Designing a nanobody against a mycothiol-dependent enzyme

The target is a maleylpyruvate isomerase family mycothiol-dependent enzyme from Actinomycetota.

Target sequence: MNRADLQDAVADERMALADLLQTLTPEQLNTWSLCASWKVPAVAAHLTTLFNVSMPGMTVRIARNRFSFGRAVEQLTAELAQRPIEQIAEQLRANARNSKHPPTLPLAPLTDLIVHGEDIRRPLGLVREIPFERVSAAMEFVTGGRAVGFVPANRIRGLRFMATDGDGIWGSGQIVHGPALSLLLGALGRRVAFADLGGSVEVLSARLETKVARIA

Starting nanobody, numbered sequentially along the chain: QVQLVESGGGSVQAGGSLRLSCAASGYTDIILYDGWFRQAPGKEREGVAALLRLGGSAYYADSVKGRFTVSLDNAKNTVYLQMNSLKPEDTALYYCAAVDAFFYPSFPDDDWHYWGQGTQVTVSA

All structures and binding outcomes here come from computation, not from experiment.

1. The first trial puts arginine in place of Ser57 in the binder's CDR2, with tyrosine in place of Phe103 and leucine in place of Asp111 in CDR3. Ser57 grazes target Pro56, Phe103 rests against target Met55, Met58 and Phe69, and Asp111 hydrogen-bonds to target Ser68. The modelled interface deteriorates sharply, so the starting sequence remains the working design. No reliable pose emerges. A hydroxyl in a greasy patch or a lost hydrogen bond could contribute, but the effects cannot be separated.

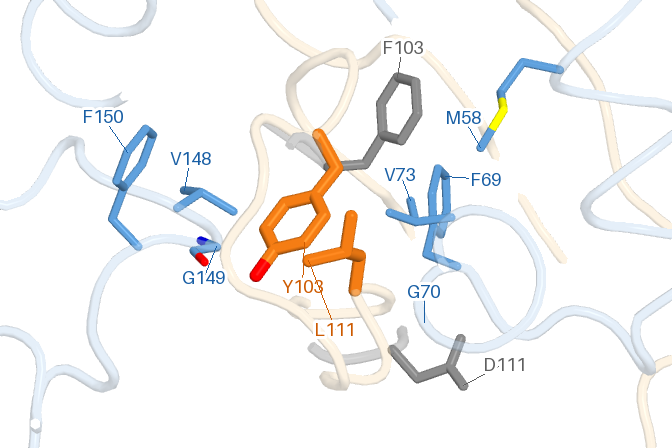
Tyrosine in place of Phe103 and leucine in place of Asp111 (old side chains gray, new orange), with target residues including Met58 and Phe69 in blue. Only one of the repeated predictions is pictured each time, with dashes for its possible hydrogen bonds; the text goes by what most predictions agree on, which may be fewer bonds.

2. Tryptophan goes in place of Tyr59, a CDR2 residue that lies against target Thr59 and Val60 and hydrogen-bonds to the backbone of target Pro56. The substitution is expected to reduce affinity and is dropped. Tryptophan touches target Val60 and Ala63 but makes no hydrogen bond, which suggests that the tyrosine hydroxyl matters in this pose.

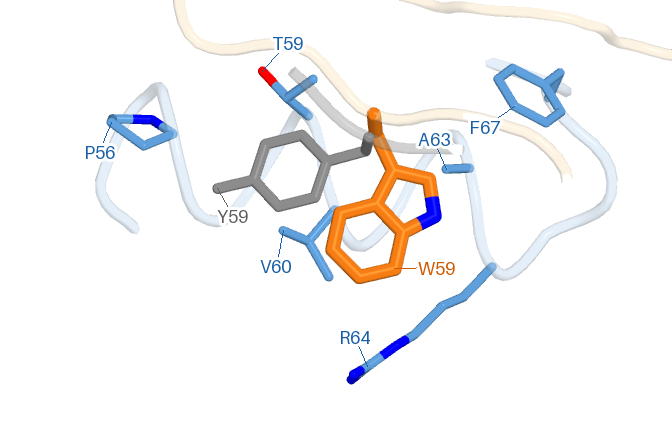
Tryptophan in place of Tyr59, with target Pro56, Thr59, Val60 and Ala63.

3. CDR3 receives threonine in place of Asp110, serine in place of Asp111 and valine in place of Trp112. Asp110 makes only glancing contacts, Asp111 bonds to target Ser68, and Trp112 leans on target Phe69 while hydrogen-bonding to the backbone of target Phe67. The combination is computed to be strongly unfavorable and is discarded. The variant cannot be placed with confidence. Valine can supply neither the indole's broad surface nor its hydrogen bond, although the other substitutions may share the blame.

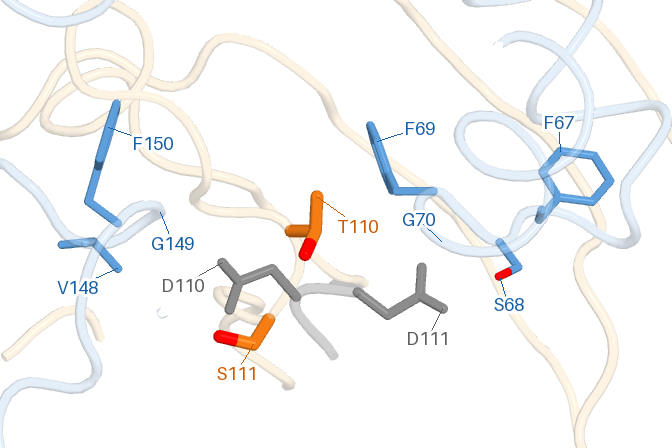
Threonine in place of Asp110 and serine in place of Asp111, overlaid on the earlier pose near target Ser68, Phe69 and Gly70.

4. Also in CDR3, leucine goes in place of Val99, tyrosine in place of Pro105 and glycine in place of Ser106. Val99 touches target Phe69, Pro105 meets target His46 and Val73, and Ser106 hydrogen-bonds to target Asp112. The modelled interface improves, and this becomes the working design. In a shifted pose, Leu99 keeps its partner, Tyr105 reaches target His116 and Arg190, and Gly106 has no lasting contact. Binder Tyr33 gains a hydrogen bond to the backbone of target Met55, while it and binder Trp112 leave target Phe69. Removing proline and adding glycine may let the loop settle differently, but no single substitution can be credited.

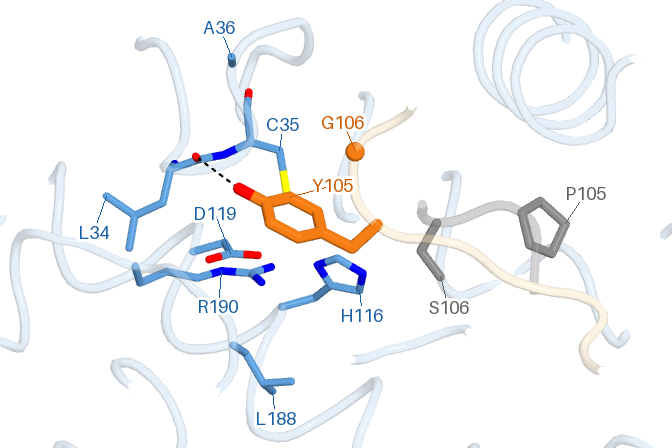
Tyrosine in place of Pro105 and glycine in place of Ser106, overlaid in the new pose near target His116 and Arg190.

5. This trial places lysine in place of Ala101, tyrosine in place of Phe102 and glycine in place of Phe103, all in CDR3. Ala101 only skims the target, while Phe102 contacts target Leu50 and Met55, and Phe103 target Leu50 and Pro102. The set is computed to be unfavorable and is not kept. The binder shifts, bringing Lys101 onto target Pro103 and Tyr102 into a hydrogen bond with the backbone of target Arg146. Gly103 scarcely reaches target Phe69, so lost hydrophobic bulk may outweigh the gains.

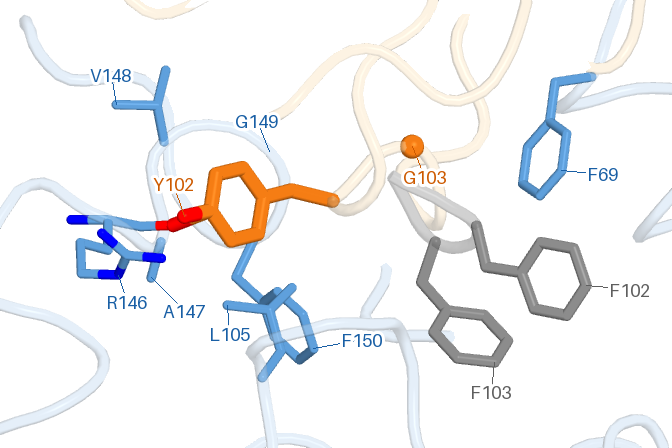
Tyrosine in place of Phe102 and glycine in place of Phe103, overlaid in the new pose near target Phe69 and Arg146.

6. Leucine is tried alone in place of Phe103, whose ring sits on target Leu50 and Pro102. Predicted affinity is about the same, and the working design stands. Leucine finds target Met58 and Phe69 instead, suggesting that a sizeable nonpolar side chain can serve here without being aromatic.

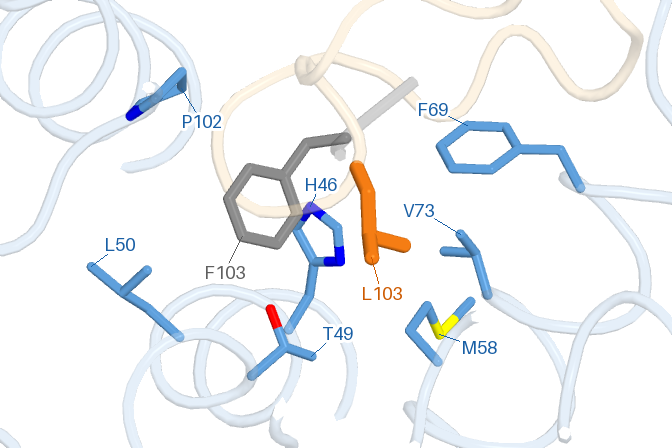
Leucine in place of Phe103, with target Leu50, Met58, Phe69 and Pro102.

7. Isoleucine goes in place of Pro108, a CDR3 residue with no consistent target partner. The substitution is computed to be neutral, and proline stays. Isoleucine merely brushes target Gly149 and Arg214, probably burying too little surface to matter.

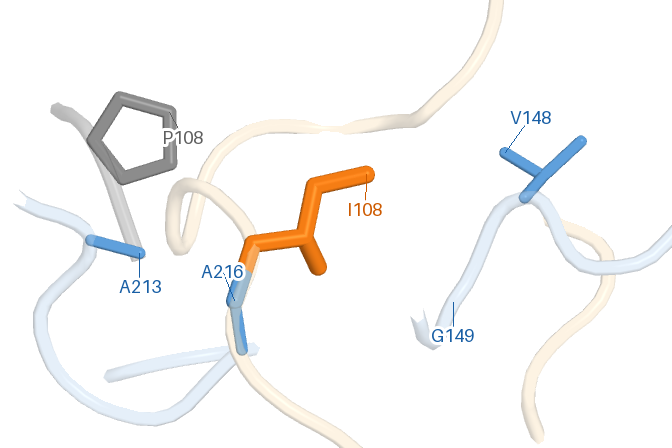
Isoleucine in place of Pro108, overlaid in the new pose near target Val148 and Gly149.

8. Next comes leucine in place of Tyr104, a CDR3 residue that now only grazes target Phe69. The modelled interface is about as good as before, and tyrosine is retained. Leucine lightly touches target His46 and Phe69, while binder Tyr27 picks up target Arg146. Neither side chain at 104 seems to contribute much in this pose.

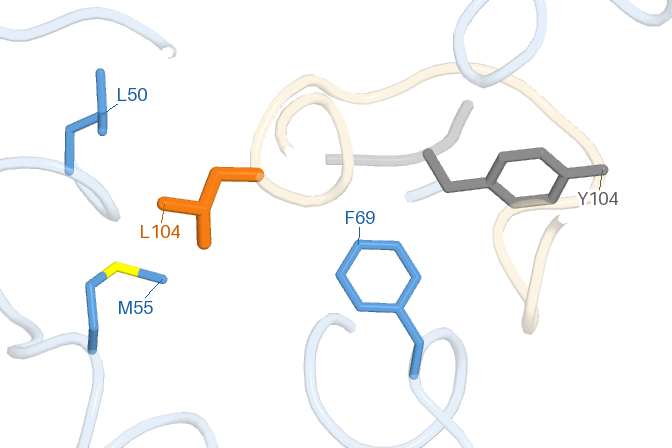
Leucine in place of Tyr104, overlaid in the new pose near target Leu50, Met55 and Phe69.

9. Isoleucine in place of Phe102 removes a ring that lies on target Leu50 and Met55. Little change in affinity is expected, so the working design is unaltered. Isoleucine settles among target Leu105, Phe141, Ala147 and Phe150, while binder Asp29 loses its salt bridge to target Arg146. The new packing may roughly offset the losses.

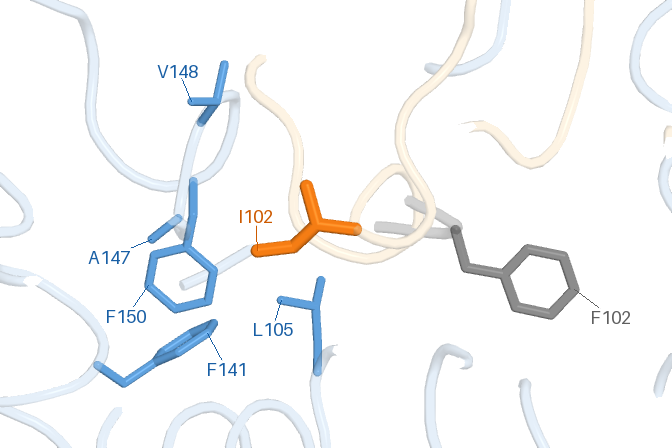
Isoleucine in place of Phe102, overlaid in the new pose near target Leu105, Phe141 and Phe150.

10. In CDR1, glutamine goes in place of Asp29, the salt-bridge partner of target Arg146. The modelled interface deteriorates, and aspartate stays. Glutamine still touches the arginine but cannot pair with its charge, a likely cause of the decline. Binder Leu32 and Leu52 also lose their respective contacts with target Met55 and Pro56.

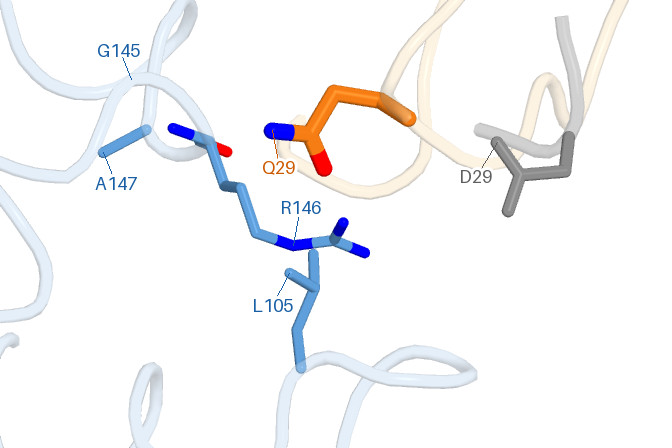
Glutamine in place of Asp29, overlaid in the new pose near target Arg146.

11. Leucine goes in place of Tyr33, a CDR1 residue that touches target Thr59 and Ile62 and hydrogen-bonds to the backbone of target Met55. The substitution is expected to enhance affinity and joins the working design. Leucine keeps only the Thr59 contact, but the pose moves: binder Phe103 gains target Met55, binder Tyr104 gains target Val53, and binder Phe107 gains target Cys35. The smaller side chain plausibly lets CDR3 seat better, repaying the lost hydrogen bond.

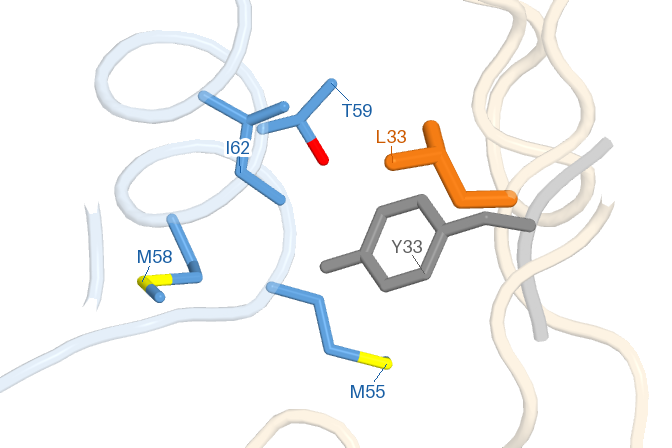
Leucine in place of Tyr33, with target Met55, Thr59 and Ile62.

12. Methionine is tried in place of Tyr104, which now nestles against target Leu50, Val53 and Met55. The computed effect is neutral, and the substitution is not adopted. Methionine contacts target Val53, Met55 and Met58. Binder Phe103 adds target Ile62, and binder Tyr105 trades target Phe150 for Leu50. This nonpolar patch appears to accept a flexible thioether about as well as a ring.

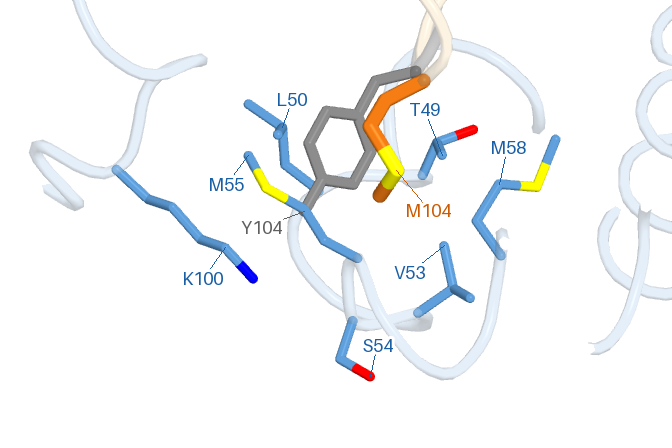
Methionine in place of Tyr104, with target Leu50, Val53, Met55 and Met58.

13. This trial combines threonine in place of Leu52 and tryptophan in place of Tyr59 in CDR2 with aspartate in place of Phe107 in CDR3. Leu52 touches target Met55 and Pro56; Tyr59 covers target Thr59, Val60 and Ala63; and Phe107 meets target Cys35, Trp38 and His116. Together they are expected to reduce affinity, and none is kept. Trp59 preserves its predecessor's contacts, whereas Thr52 and Asp107 only skim the surface. Trading two hydrophobic side chains for smaller polar ones is the likely cost.

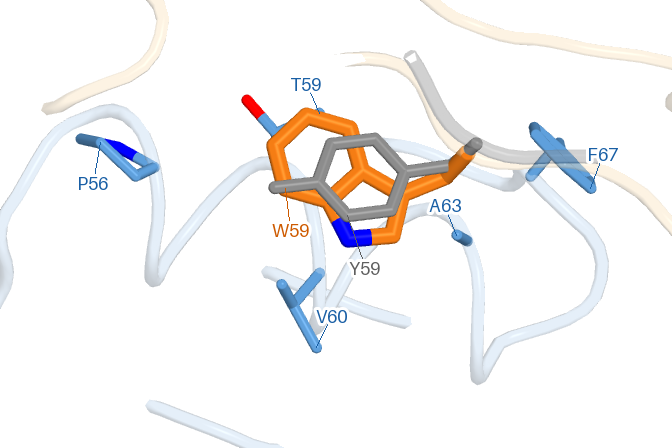
Tryptophan in place of Tyr59, with target Thr59, Val60 and Ala63.

14. CDR3 takes isoleucine in place of Phe103, arginine in place of Tyr104 and phenylalanine in place of Tyr105. Phe103 lies on target Met55, Met58 and Phe69; Tyr104 on target Leu50, Val53 and Met55; and Tyr105 on target Pro102, Ala108, Asp112 and Phe150. The modelled interface deteriorates greatly, and the working design stands. In the altered pose, Ile103 and Phe105 both contact target Asp112 and Phe150, while Arg104 touches target Phe69 and bonds through its backbone to target His46. Arginine's charge may be unsuited to the nonpolar patch it leaves, though the trial does not isolate it.

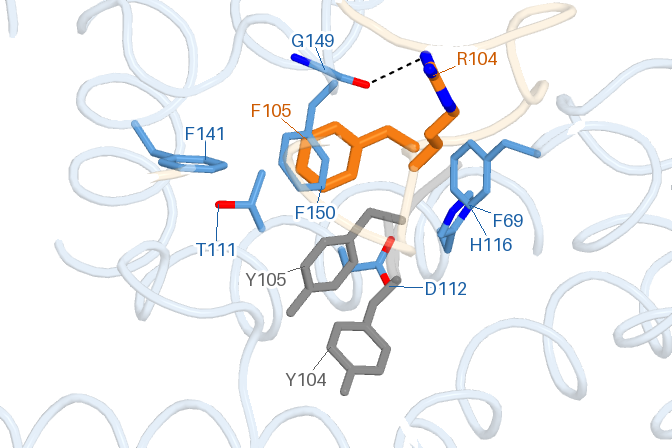
Arginine in place of Tyr104 and phenylalanine in place of Tyr105, overlaid in the new pose near target Phe69, Asp112 and Phe150.

15. Valine goes in place of Tyr114, a CDR3 residue resting on target Val148. The substitution is computed to be favorable and is carried forward. Valine keeps that contact, while binder Asp29 gains target Thr104 and binder Ile30 gains target Arg146. Binder Leu52, Phe102 and Tyr105 each lose a partner. The local contact does not explain the gain, but less bulk may let CDR1 approach more closely.

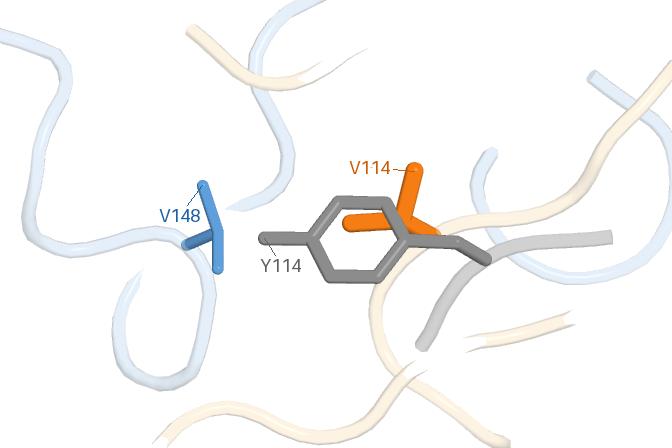
Valine in place of Tyr114, with target Val148.

The best design overall carries Leu33, Leu99, Tyr105, Gly106 and Val114. Its interface is confidently modelled and is computed to be far more favorable than the starting one.

Final sequence: QVQLVESGGGSVQAGGSLRLSCAASGYTDIILLDGWFRQAPGKEREGVAALLRLGGSAYYADSVKGRFTVSLDNAKNTVYLQMNSLKPEDTALYYCAALDAFFYYGFPDDDWHVWGQGTQVTVSA

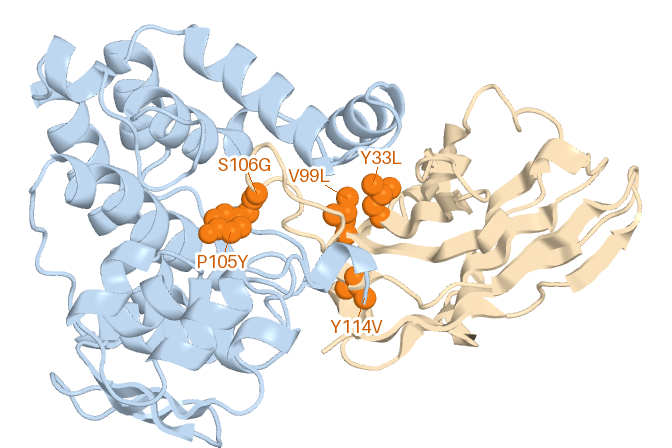
The final complex, with the target pale blue, the binder pale orange and the substituted side chains as orange spheres.

The predictions favor a binder whose CDR3 spreads large, mostly nonpolar side chains across the target. Binder Phe102 and Tyr105 flank target Phe150, binder Phe103 covers target Met55, Met58, Ile62 and Phe69, binder Tyr104 meets target Thr49 and Leu50, and binder Phe107 reaches target Cys35 and Arg190. Rings are not always required, since single nonpolar replacements at binder positions 102 to 104 are computed to be neutral in the poses tested.

Around this core, the models favor an acidic residue at binder position 29 facing target Arg146, tyrosine at 59, and retention of binder Trp112 with its bond to the backbone of target Phe67. They prefer smaller aliphatic residues to tyrosine at binder positions 33 and 114, and support Leu99, Tyr105 and Gly106 as a set. They disfavor glutamine at 29 and tryptophan at 59. Glycine or tyrosine at 103, charge at 104 or 107, and rewriting positions 110 to 112 also look best avoided, although that evidence comes only from combined substitutions.